The target is LptE from Comamonas, a lipoprotein involved in assembling lipopolysaccharide into the bacterial outer membrane.

Target sequence, possibly a single domain: MRKRTLLSLMALAPVVSACGFRLRGVPTFPFSSLYLQAPEGSPLTREVLRHLATAGSALQIVLPPAASSSAQVTLRLLGERRERIVLAKTVSGQVREVELRLTTRFSLVDNEGRIWIEDAELSQKRDMSYSETLALAKDEEEAALYRNMYADMAQQILRRLQAAHPPAGE

Starting minibinder, 83 residues: GAEEARRALARMRRSFEAAIARLRREGHDVDVVEARFEQLRQAFRERPEVDDPATIRRAFFYFLEANLSLYLPEDELEAIVNQ

Predicted starting complex, target first:
């Protein structure tokens, strides 16, 4: 008699789980508005904006010309630096392997002046073999590696924002 | 200057309105984005010294990234800005 009742309850459990999964798929933040202060023309800025957009209506991104005072927090992107570090050369001195390094610094301060994240530094690195006979293909590979590093760096920034909080004892 | 800024802002508004109308025909609820666009327009009205068309286009592009990238790919956002 109660077997059909149990099957009905079991069928409802997956639906409840699916609803919870959809809610967990939207990033949440300890604030509902964020002012973005960032360098012009920065690829990192565009990646950060795209990642923040997934919050939809839960997070308003405030941008110039609006005043920073209209947001609960200010994310300050201090720019990005690309470095190309030689890892290996041939006996004739030709480059054979490089490390591509992307570094950024950022801070998060609220509208009361409290520092939530002070001057954080993030880096991403990739190794790439180099060949003069394949120079054009290597230029495209390098560009793709940087695009991937920018995306990963934006994701790191988002995780830091989601975990951010005012300083302890404040 | 002021004349070029006024034309850039008018173009921005028309391009945004066309994009929103399209997204609504596709069944998207974009009322929040439209309200946020009005805030962007108000911010420009409060800052008339911001009169460089390139600055206006860049702010519009970043607005579209922040608000419409869930619905539209990058090349369509660029097309909206360049209309």

The site on the target takes in a helix bearing T45, R46, L49, R50, A53 and T54, strand residues including Q60 and I61, and loops around E40, S57 and P65. All structures and binding outcomes here are computed, not measured. Each mutant is made from the incumbent, the best binder so far, and compared with it. Residues belong to the binder unless identified as the target's.

Problem: In helix 3, E65 packs against target L49 and forms a salt bridge with target R50, while S69 grazes target R50 and A53. Is E65G+S69M predicted to be a help, a hindrance, or neither?

Solution: A large hindrance, so the starting design stays. G65 hardly reaches the target, M69 lies against target R46 and R50, and the binder shifts, losing the contacts of V32 and R36. Glycine removes a charge pair and may loosen the helix, but methionine could share the blame.

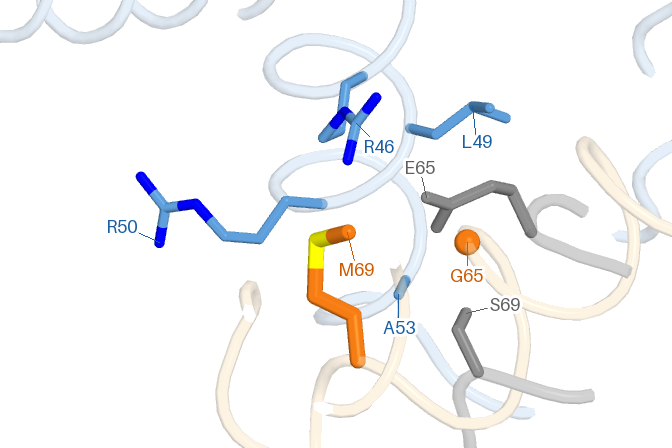
E65G+S69M near target R46, L49, R50 and A53, with old side chains gray, new ones orange and target residues blue. Throughout, dashed lines are the polar contacts of just the one model drawn; the text counts only contacts that most of the models share.

Problem: Q39, in helix 2, hydrogen-bonds to target Q60. Which way does predicted affinity move with Q39F?

Solution: Sharply downward. F39 only brushes target Q60, and R36 loses its packing there too. A phenyl ring cannot replace the amide's hydrogen bond, which probably helps position this helix.

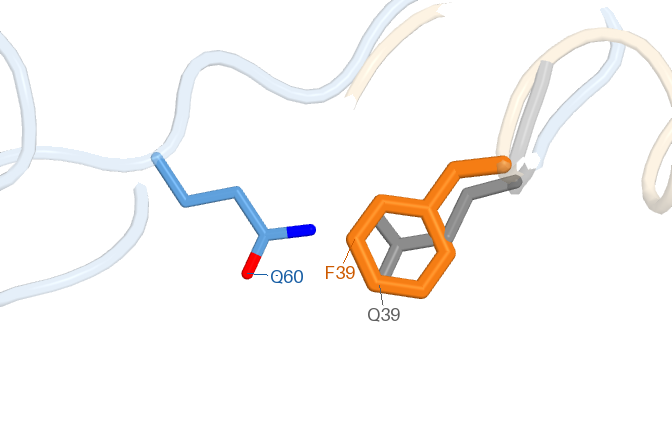
Q39F beside target Q60.

Problem: Loop residue R47 packs against target P65 and hydrogen-bonds to its backbone. In helix 3, F60 has no steady contact and E65 meets target L49 and R50. What is the impact of R47H+F60Y+E65D on modelled binding strength?

Solution: It decreases. H47 keeps the packing but not the hydrogen bond, Y60 stays off the target, and D65 pairs with both target R46 and R50. Y62 also loses its bond to the backbone of target G41. The lost bonds may matter, but no single mutation can be blamed.

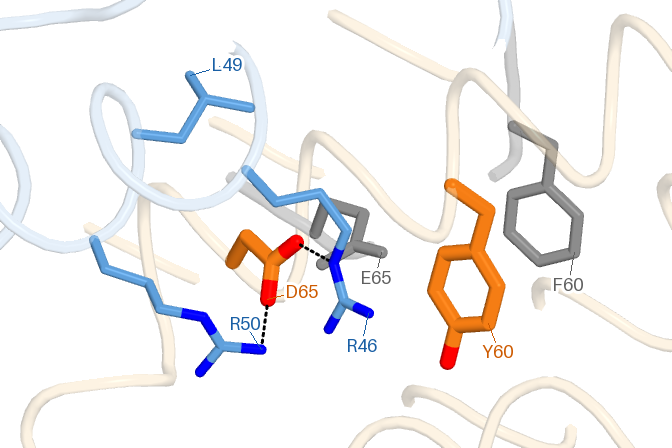
E65D and F60Y, with target R46, L49 and R50.

Problem: E38, in helix 2, makes no lasting contact with the target. What is the computed verdict on E38R: help, hindrance, or neither?

Solution: Neither, really, and the incumbent stays. R38 makes no lasting contact either, which probably explains why reversing the charge matters so little.

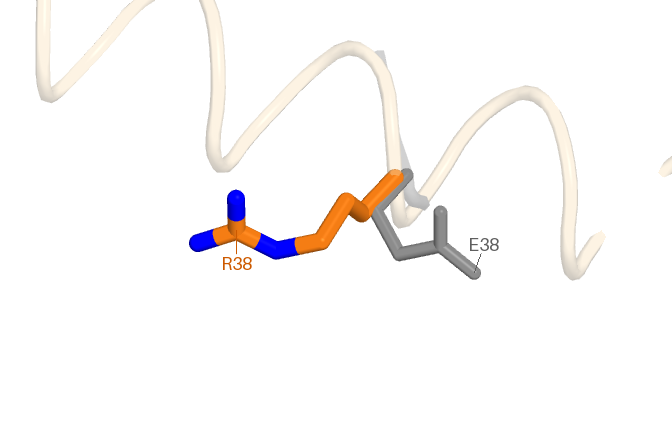
E38R, with no target residue near enough to draw.

Problem: F61, in helix 3, rests against target R46. In which direction does F61L take the expected affinity?

Solution: Upward, and this mutant becomes the incumbent. L61 barely reaches target R46, but Y62 and E65 now pack against that arginine, and E65 gains a salt bridge to it while leaving target L49. The smaller side chain may give its neighbours better access.

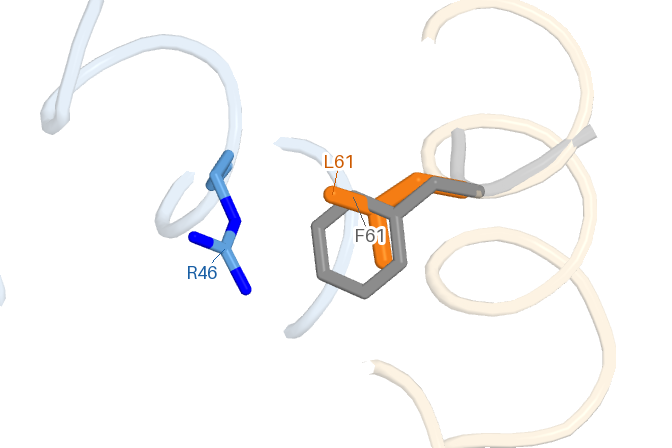
F61L beside target R46.

Problem: R36 in helix 2 packs against target Q60, R58 in helix 3 pairs with target E40, and E78 in helix 4 pairs with target R46. How does R36A+R58D+E78P affect predicted binding strength?

Solution: It decreases greatly. A36 loses contact, D58 puts a negative charge near target E40, and P78 gives up the salt bridge. Lost contacts, repulsion and proline's disruption of a helix are all plausible causes that this mutant cannot separate.

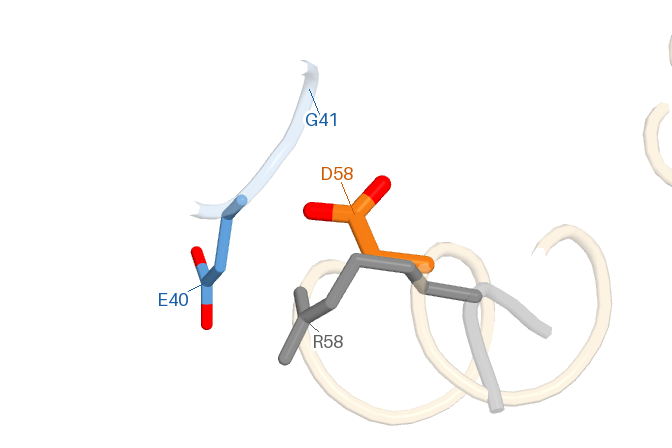
R58D near target E40 and G41.

Problem: E78 forms a salt bridge with target R46. Is E78Y alone expected to help, hinder, or do neither?

Solution: It hinders badly. Y78 scarcely touches target R46, and E65 loses its own bridge to that residue. The carboxylate at 78 seems to help hold the arginine within a cluster of binder acids.

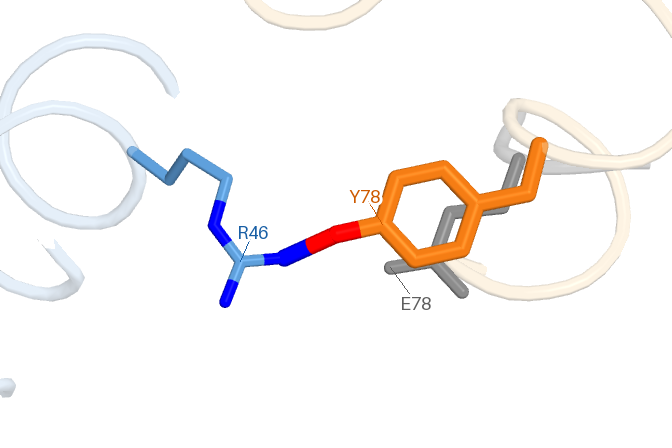
E78Y beside target R46.

Problem: F44, in helix 2, packs against target P65. Where does modelled affinity go with F44Y?

Solution: It stays about level, and the mutation is not kept. Y44 meets the same proline, suggesting that the ring does the work and the hydroxyl adds little.

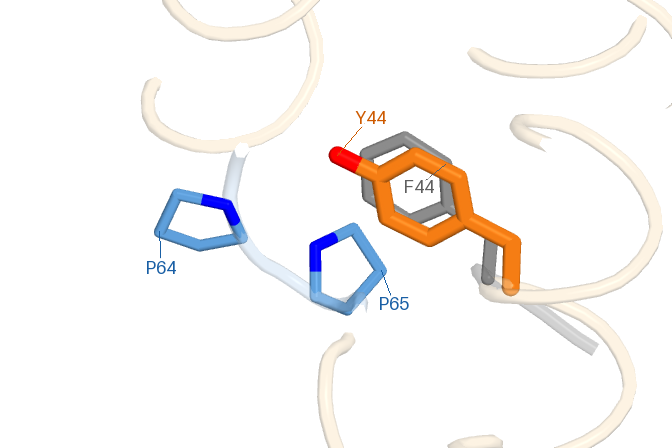
F44Y near target P64 and P65.

Problem: Q39 hydrogen-bonds to target Q60, and F44 lies against target P65. What does Q39E+F44V do to computed binding strength?

Solution: It decreases steeply. Both contacts survive, though Y62 loses its packing against target R46, so the contacts do not explain a drop this large. The new charge or the smaller surface of valine could be responsible.

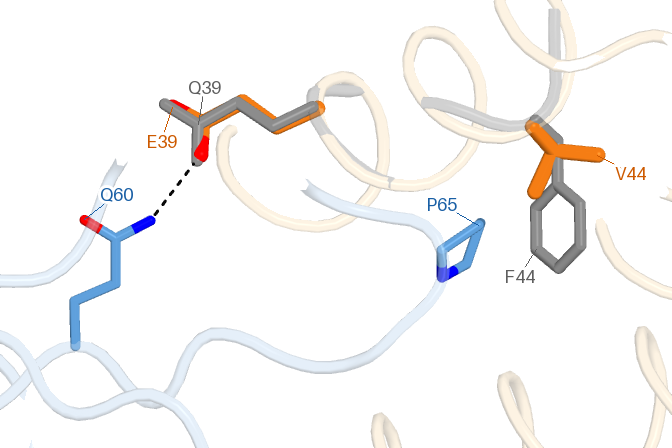
Q39E+F44V with target Q60 and P65.

Problem: E74, in helix 4, packs against target R46 and R50 and forms salt bridges with both. Would E74K be a predicted help, a hindrance, or neither?

Solution: A major hindrance. K74 still touches target R46 but brings a like charge to it, and the bridge from E65 to that arginine also disappears. Attraction has probably become repulsion.

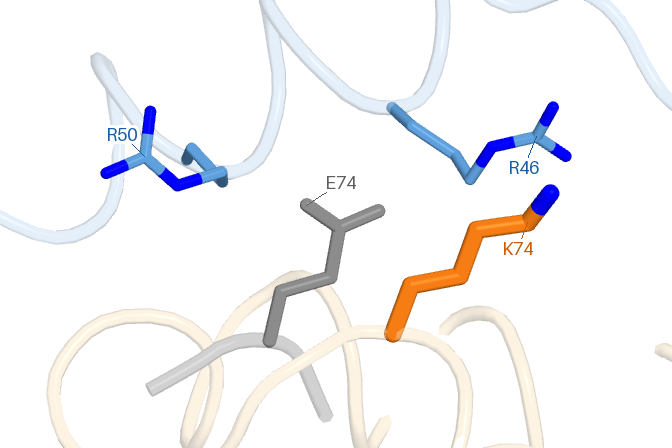
E74K with target R46 and R50.

Problem: In helix 3, A59 grazes target P64, L61 grazes target R46, and Y62 packs among target T45, R46, L49 and L63. Which way does expected affinity move with A59K+L61I+Y62S?

Solution: Far downward. No reliable bound arrangement emerges, so new contacts cannot be described. Losing the broad tyrosine surface is a reasonable suspect, though the other mutations may contribute.

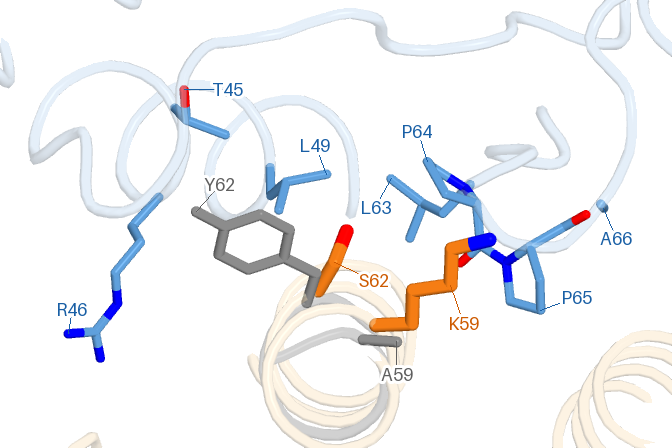
Y62S and A59K overlaid on the incumbent's pose, near target T45, R46, L49, L63 and P64.

Problem: R36 packs against target Q60. What is the impact of R36K on predicted binding strength?

Solution: It decreases greatly. K36 finds no steady contact, and V32, Q39 and A43 lose contacts along the same helix. Charge alone appears insufficient. Arginine's longer reach and flat guanidinium group, which can donate several hydrogen bonds, may anchor this edge.

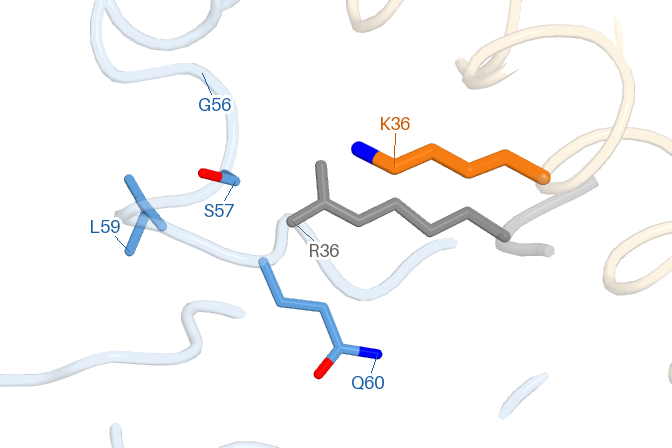
R36K near target G56, S57, L59 and Q60.

Problem: Y62 sits among target T45, R46, L49 and L63, while E78 pairs with target R46. What is the modelled verdict on Y62W+E78S?

Solution: A hindrance. W62 spreads to target L36, A38 and P64 but leaves target R46, and S78 loses contact. Touching more residues does not ensure a gain. The missing acid could explain the decline, as with E78Y, so tryptophan's own effect remains uncertain.

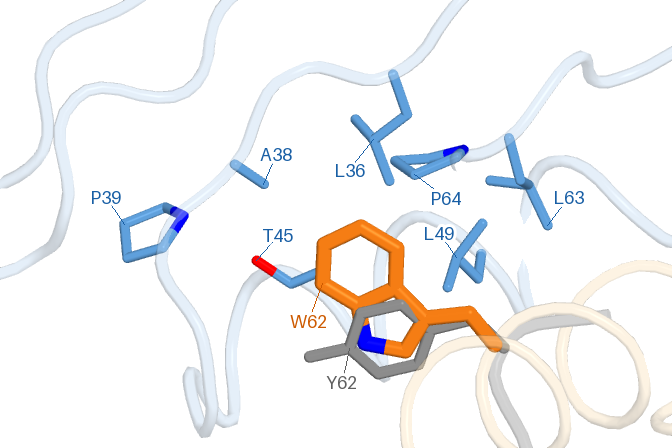
Y62W among target L36, A38, T45, L49, L63 and P64.

Problem: F44 packs against target P65, and E65 forms salt bridges with target R46 and R50. In which direction does computed affinity move with F44Y+E65D?

Solution: Upward, and both mutations join F61L in the incumbent. Y44 keeps the proline contact, while D65 retains both bridges and adds packing against target L49 and R50. Since F44Y alone changes little, E65D is the likely source, perhaps because the shorter acid fits more snugly. Its earlier setback comes with different companion mutations and with F61 still present.

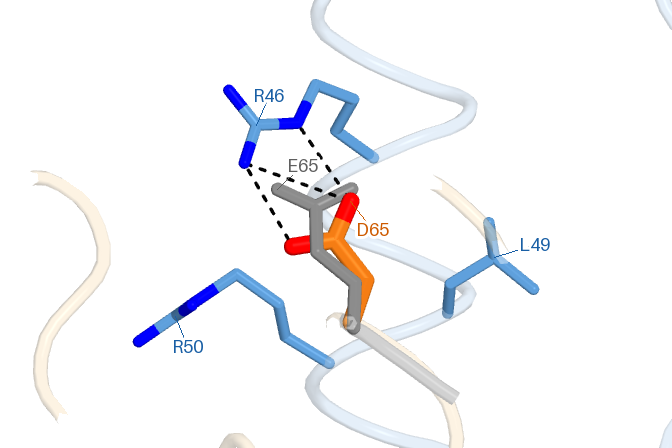
E65D with target R46, L49 and R50.

Problem: R36 now hydrogen-bonds to the backbone of target G56, S57 and L59, L61 touches target R46, and D65 pairs with target R46 and R50. How does R36E+L61Q+D65N affect expected binding strength?

Solution: It decreases drastically, leaving no trustworthy pose. Glutamate cannot donate arginine's hydrogen bonds, glutamine makes a nonpolar position polar, and asparagine lacks aspartate's charge. Any of these could contribute.

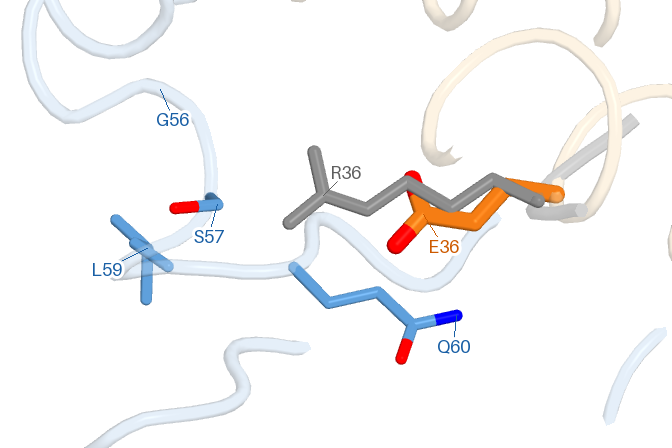
R36E overlaid on the incumbent's pose, near target G56, S57, L59 and Q60.

Problem: Y62 packs against target T45, R46, L49 and L63. Is Y62E predicted to help, hinder, or do neither?

Solution: It hinders severely, and the binder cannot be placed with confidence. Although target R46 is close, this position also faces leucines. It probably needs a large ring to cover them, and an acid would be costly to bury there.

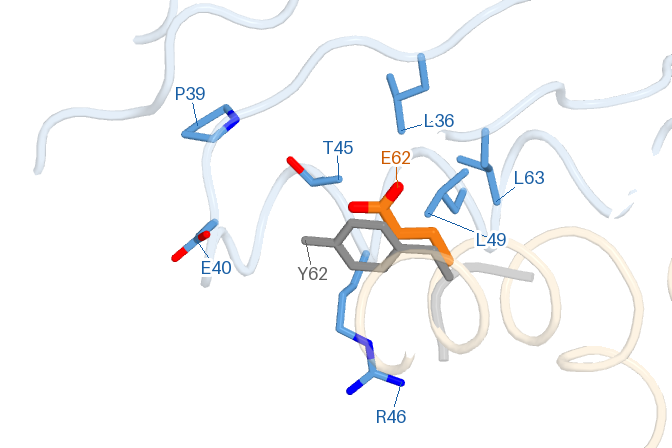
Y62E overlaid on the incumbent's pose, near target T45, R46, L49 and L63.

Problem: Y44 packs against target P65. In helix 3, R58 forms a salt bridge with target E40, and A59 grazes target L63 and P64. Which way does predicted affinity move with Y44F+R58T+A59M?

Solution: Upward, giving a new incumbent. F44 keeps the proline contact, T58 touches target E40 without a salt bridge, and M59 packs against target P64. T55 gains a hydrogen bond to target E40, and Y62 gains one to the backbone of target P39. Added nonpolar packing and rearranged hydrogen bonds may both help, but the credit cannot be divided.

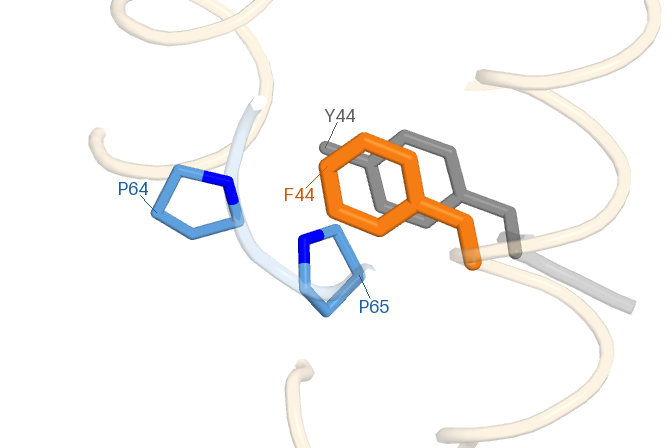
Y44F near target P64 and P65.

This mutant is the best overall, with far better predicted binding than the start. It carries R58T+A59M+F61L+E65D, and position 44 is phenylalanine again.

Final sequence: GAEEARRALARMRRSFEAAIARLRREGHDVDVVEARFEQLRQAFRERPEVDDPATIRTMFLYFLDANLSLYLPEDELEAIVNQ

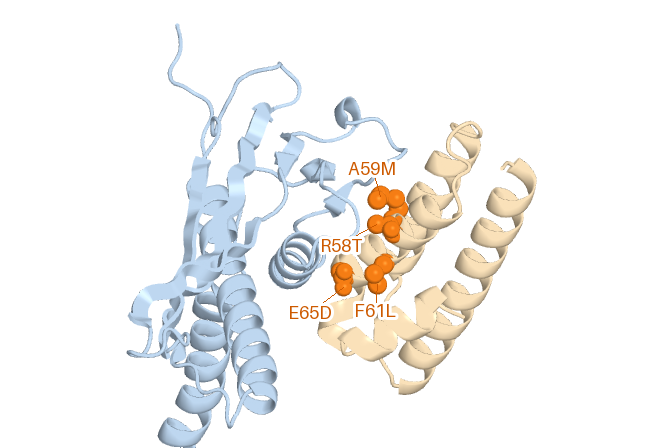
The final complex, with the target pale blue, the binder pale orange and side chains that differ from the start as orange spheres.

The predictions favor a binder that surrounds target R46 and R50 with acids: D65 and E74 reach both, and E78 reaches the first. Beside them, the predictions favor tyrosine at 62 to cover target T45, L49 and L63, and leucine over phenylalanine at 61. Along helix 2, they favor R36 for the target backbone near S57, Q39 for target Q60, and phenylalanine or tyrosine at 44 for target P65. T58 and M59 suit target E40 and P64, though their support comes only as a combination.

The changes to avoid are a positive charge at 74, loss of the acid at 65 or 78, a small or charged residue at 62, phenylalanine at 39, and replacement of R36, even by lysine.